# Mutations in a nanobody against peptidyl-tRNA hydrolase

Target, peptidyl-tRNA hydrolase from Bacillota: MGHKRVCNDDGEGEIAVNEEIVQYYVVNRELSMSPGKLAAQAAHAATLTSVDLLQGDASQFPAPEYLQWFVEWYRGGMKKIVLKGAAGDLEKLVDLGFYPIRDGGLTEIPSGSLTVVSLPPMPKSKARSYVSGLSLC

Starting nanobody, numbered sequentially along the chain: QVQLQESGGGLVQAGGSLRLSCAASGSIASALQLGWYRQAPGKLRELVAAIFINGVTNYADSVKGRFTISRDNAKNTVYLQMNSLKAEDTAVYYCNAFIVRRGPQYDYWGQGTQVTVSS

All structures and changes in binding were computed rather than measured.

## F52Y/F98Q

Each candidate was made from, and compared with, the reference: the best design so far, initially the starting nanobody. Its Phe52 (CDR2) lay against target Leu67, Gln68 and Val71, and Phe98 (CDR3) against Val71, Tyr74 and Arg75. With F52Y/F98Q, predicted affinity diminished. No reliable pose emerged; either polar replacement may have suited this largely hydrophobic patch poorly.

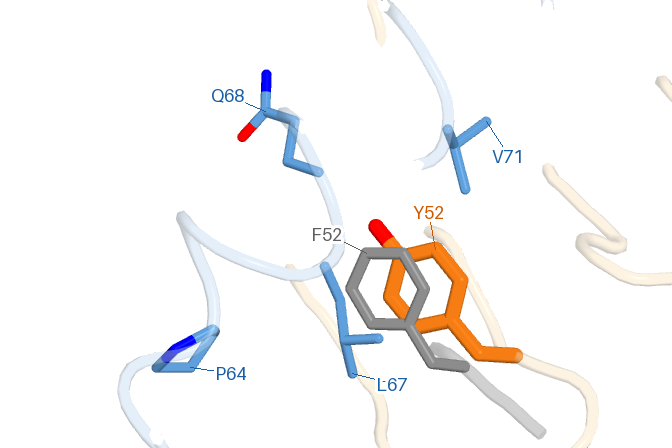
F52Y near target Leu67, Gln68 and Val71, with the old side chain gray, the new orange and target residues blue. Only one of the repeated predictions is pictured each time, with dashes for its possible hydrogen bonds; the text goes by what most predictions agree on, which may be fewer bonds.

## L32G

Leu32 in CDR1 touched target Phe70 and Val71. L32G gave a far worse predicted binder, without a dependable pose. Removing the side chain probably sacrificed hydrophobic packing and may have loosened the loop.

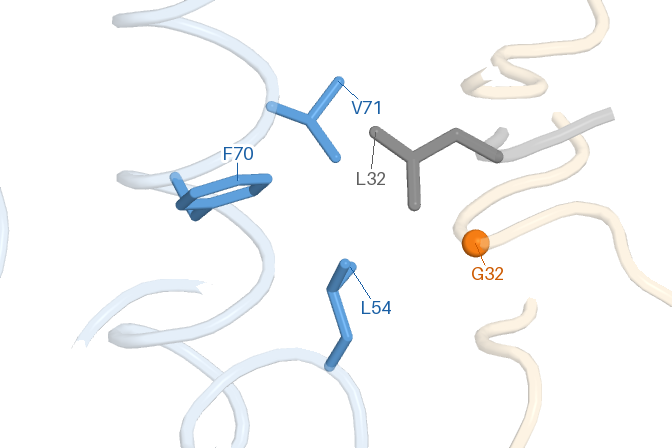
L32G beside target Phe70 and Val71.

## F98Q/D107W

In CDR3, Phe98 covered target Val71, Tyr74 and Arg75, while Asp107 formed a salt bridge with Arg75. F98Q/D107W greatly weakened predicted affinity. Its placement was uncertain, plausibly because Arg75 lost both an aromatic neighbor and a countercharge.

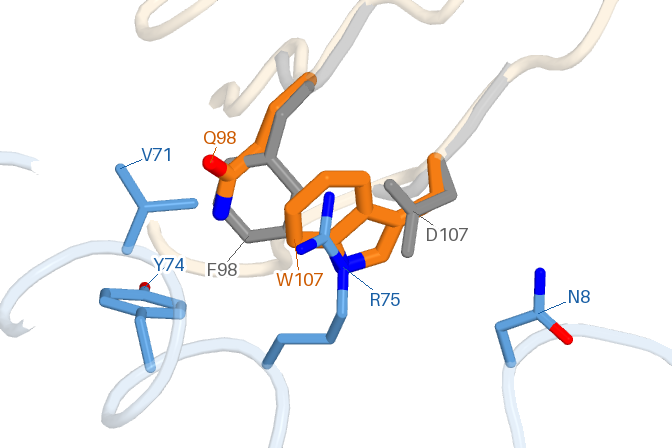
F98Q/D107W laid onto the reference pose, near target Val71, Tyr74 and Arg75.

## N58W

Asn58 in CDR2 touched target Pro64 and hydrogen-bonded to Gln68. Carrying N58W, the modelled complex appeared more stable, and this candidate became the reference. Tryptophan contacted both residues, its broad ring probably burying enough surface to outweigh the lost hydrogen bond.

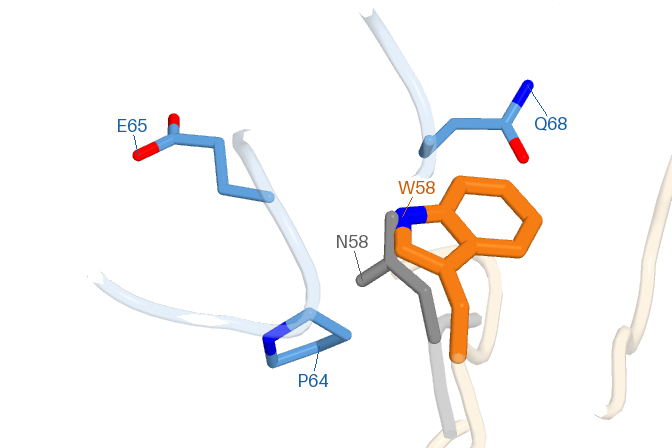
N58W beside target Pro64, Glu65 and Gln68.

## N54F

Asn54 in CDR2 hydrogen-bonded to the backbone of target Leu54. With N54F, predicted affinity fell sharply, and no trustworthy pose was found. Phenylalanine's side chain cannot make that bond, which may have anchored the loop.

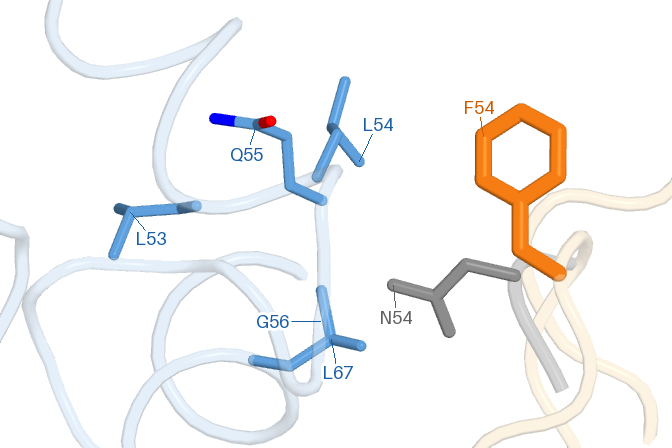
N54F near target Leu54, Gln55 and Gly56.

## Q33E/G55D

Gln33 in CDR1 rested on target Val71; Gly55 in CDR2 had no consistent contact. Q33E/G55D gave a better predicted binder and became the reference. In a shifted pose, Glu33 kept the Val71 contact and formed salt bridges with target Arg5 and Arg75, whereas Asp55 found no lasting partner. Charge pairing was the likely benefit, although neither mutation was tested alone.

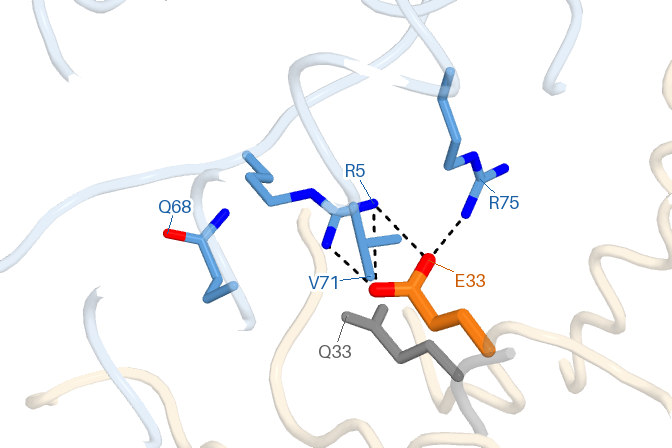
Q33E among target Arg5, Val71 and Arg75.

## E33Y/Q105V

Binder Glu33 paired with target Arg5 and Arg75 and touched Val71, while Gln105 in CDR3 grazed Tyr74. E33Y/Q105V markedly weakened predicted affinity. The pose moved, with Tyr33 still on Val71 and Val105 against Tyr74. That packing apparently could not replace the two lost salt bridges.

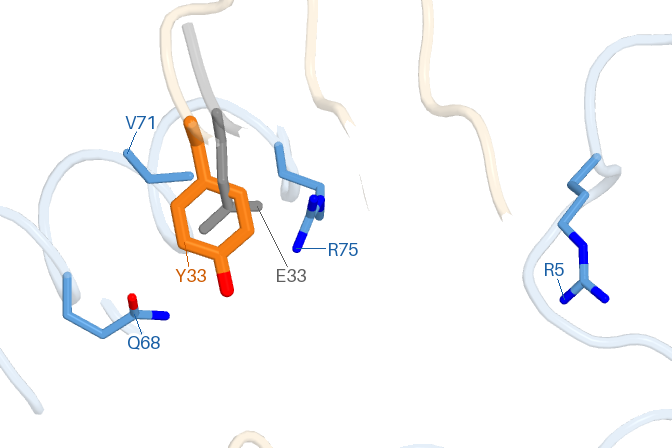
E33Y among target Arg5, Val71 and Arg75.

## R102G/P104E

Neither Arg102 nor Pro104 in CDR3 contacted the target consistently. Carrying R102G/P104E, the modelled complex appeared more stable, making this the new reference. Glu104 lay against target His3 and hydrogen-bonded to its backbone, while Gly102 remained unengaged. The pose shifted, and binder Glu33 lost its bridge to target Arg5. The new bond, a more flexible loop or reduced positive charge near the target's basic N-terminus could each have helped.

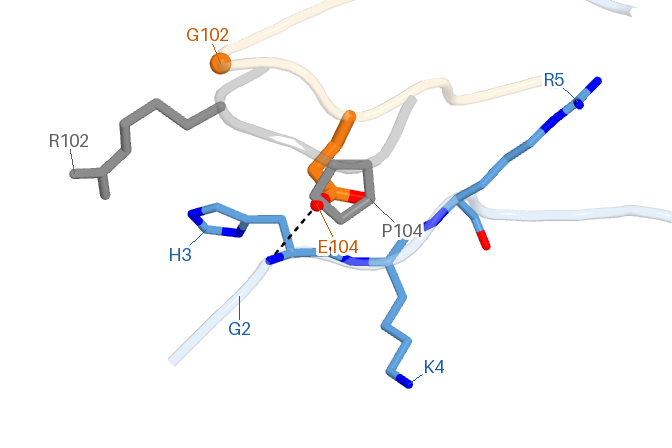
R102G/P104E near target Gly2, His3, Lys4 and Arg5.

## L32I/F52L

Binder Leu32 and Phe52 both touched target Val71, with Phe52 also reaching Leu67 and Gln68. With L32I/F52L, predicted affinity dropped substantially. Ile32 still met Val71, but Leu52 reached only Leu67 and Gln68. Both replacements were hydrophobic, suggesting that shape mattered too, though their effects were not separated.

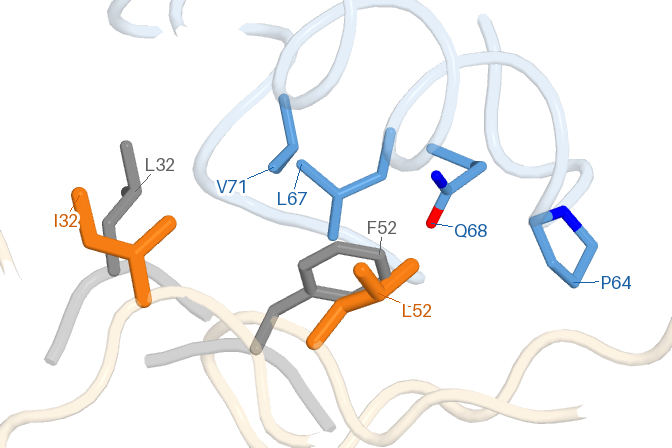
L32I/F52L near target Leu67, Gln68 and Val71.

## N96R/Y108F

In CDR3, Asn96 hydrogen-bonded to target Arg75, and Tyr108 lay against Val6. N96R/Y108F gave a worse predicted binder. Arg96 brought positive charge close to target Arg5 and Arg75, binder Asp107 lost its bridge to Arg75, and Phe108 merely brushed target Asn8. Repulsion was a likely cause.

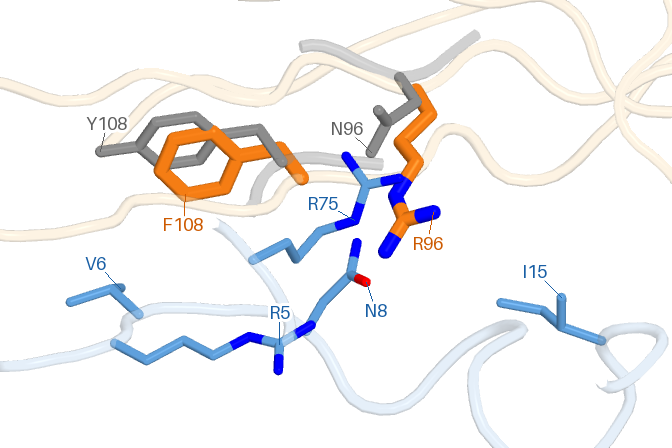
N96R/Y108F near target Arg5, Val6, Asn8 and Arg75.

## Y108H

Here only binder Tyr108, the neighbor of target Val6, was replaced. Y108H left predicted affinity about the same, and the reference was kept. His108 scarcely reached target Asp9, and Val6 also lost contacts with binder Tyr106 and Asp107. This edge of the interface seemed tolerant, pointing to Arg96 as the main liability in the preceding candidate.

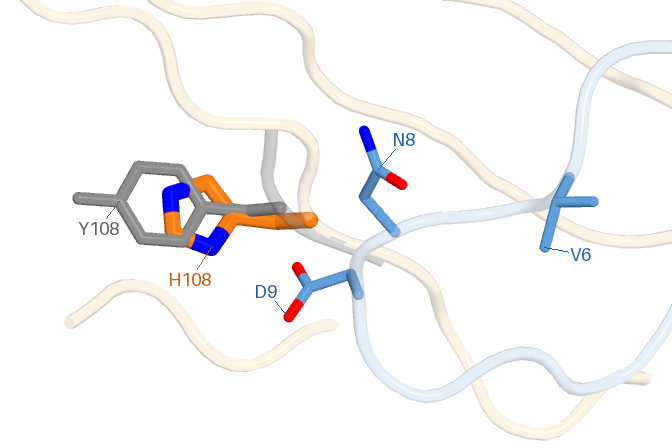
Y108H near target Val6, Asn8 and Asp9.

## N54L/F98K

Binder Asn54 bonded to the target's Leu54 backbone, and Phe98 covered Val71, Tyr74 and Arg75. Carrying N54L/F98K, the modelled complex appeared far less stable and had no reliable pose. Leucine could not supply the hydrogen bond, and lysine would put positive charge beside Arg75; either might have been responsible.

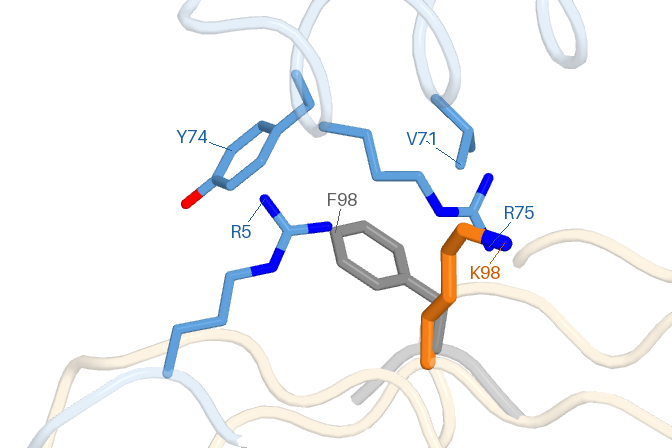
F98K laid onto the reference pose, near target Arg5, Val71, Tyr74 and Arg75.

## N54T/V56S

In CDR2, Asn54 held the backbone of target Leu54, while Val56 rested on Pro64 and Leu67. With N54T/V56S, predicted affinity declined steeply. Both new residues only skimmed the target around Gly56 and Leu67. Threonine was perhaps too short for the hydrogen bond, and serine too small and polar for the packing.

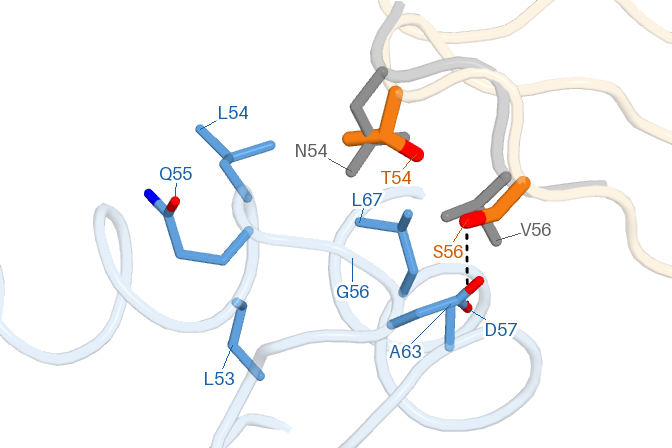
N54T/V56S near target Leu54, Gly56, Ala63 and Leu67.

## N54Y

Tyrosine replaced binder Asn54, the partner of the target's Leu54 backbone. N54Y gave a far worse predicted binder. The ring lay against target Leu54 and Gln55 without the hydrogen bond, suggesting that packing was no substitute for a well-placed donor.

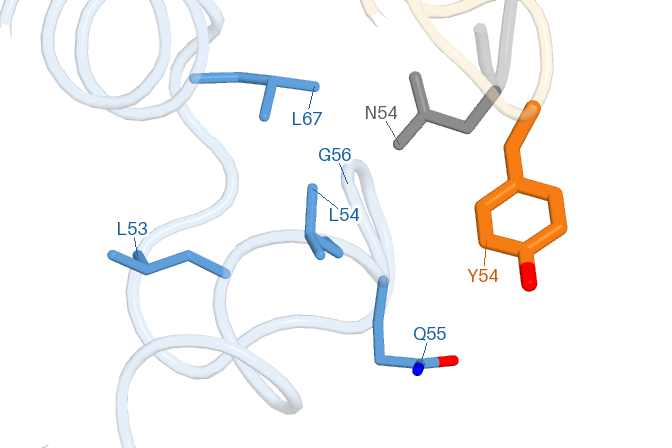
N54Y beside target Leu54 and Gln55.

## N54H

Histidine was also tried in place of binder Asn54 at the target's Leu54 backbone. N54H weakened predicted affinity, though less than the other mutations here. His54 preserved the hydrogen bond, which probably limited the damage, and touched target Gln55. Its bulk may explain the remaining cost, as binder Asp107 lost a bridge to target Arg5 elsewhere.

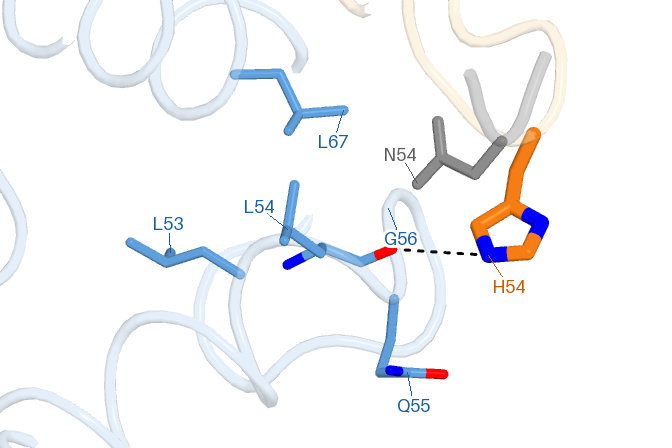
N54H beside target Leu54 and Gln55.

## L32S/F52W

Binder Leu32 contacted target Val71, and Phe52 spanned Leu67, Gln68 and Val71. Carrying L32S/F52W, the modelled complex appeared much less stable, with no credible pose. Serine may have surrendered hydrophobic contact, or tryptophan may have crowded the site.

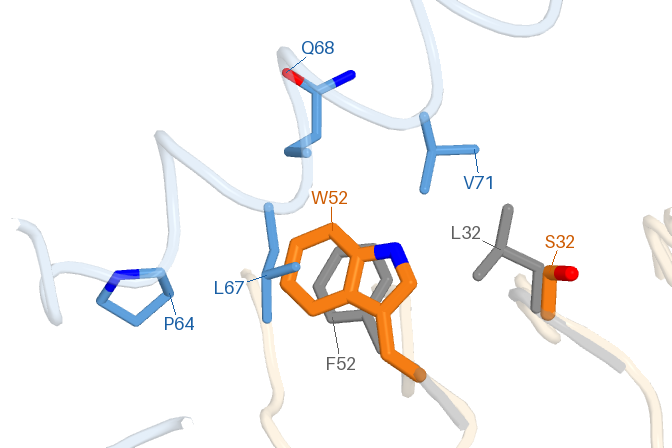
L32S/F52W laid onto the reference pose, near target Leu67, Gln68 and Val71.

## The resulting design and the target's preferences

The best design carried Q33E/G55D/N58W/R102G/P104E. It was predicted to bind far better than the starting nanobody, through a confidently modelled interface.

Final sequence: QVQLQESGGGLVQAGGSLRLSCAASGSIASALELGWYRQAPGKLRELVAAIFINDVTWYADSVKGRFTISRDNAKNTVYLQMNSLKAEDTAVYYCNAFIVRGGEQYDYWGQGTQVTVSS

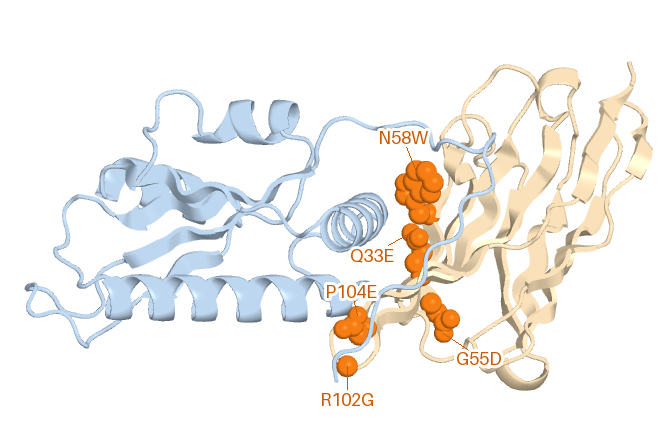
The whole final complex, with the target pale blue, the binder pale orange and mutated side chains as orange spheres.

The predictions favored hydrophobic coverage of the target helix from Pro64 to Arg75, supplied by binder Leu32, Phe52, Val56, Trp58 and Phe98. Tryptophan was an improvement at position 58, whereas every candidate altering the other four fared worse, although only position 32 was changed alone.

Around target Arg5 and Arg75, the models favored acidic or neutral polar partners: binder Glu33, Asp107 and Asn96. They also favored a compact hydrogen-bond donor at binder position 54, where asparagine surpassed every alternative. Along the target's N-terminal stretch, binder Glu104 added a bond to His3 and position 108 tolerated histidine; framework Arg45 made backbone bonds to target Glu14 and Ala16 but was never varied.

The predictions argued against placing positive charge near Arg75, removing its acidic partners, trimming the hydrophobic side chains around Val71, or giving up the bond to the target's Leu54 backbone.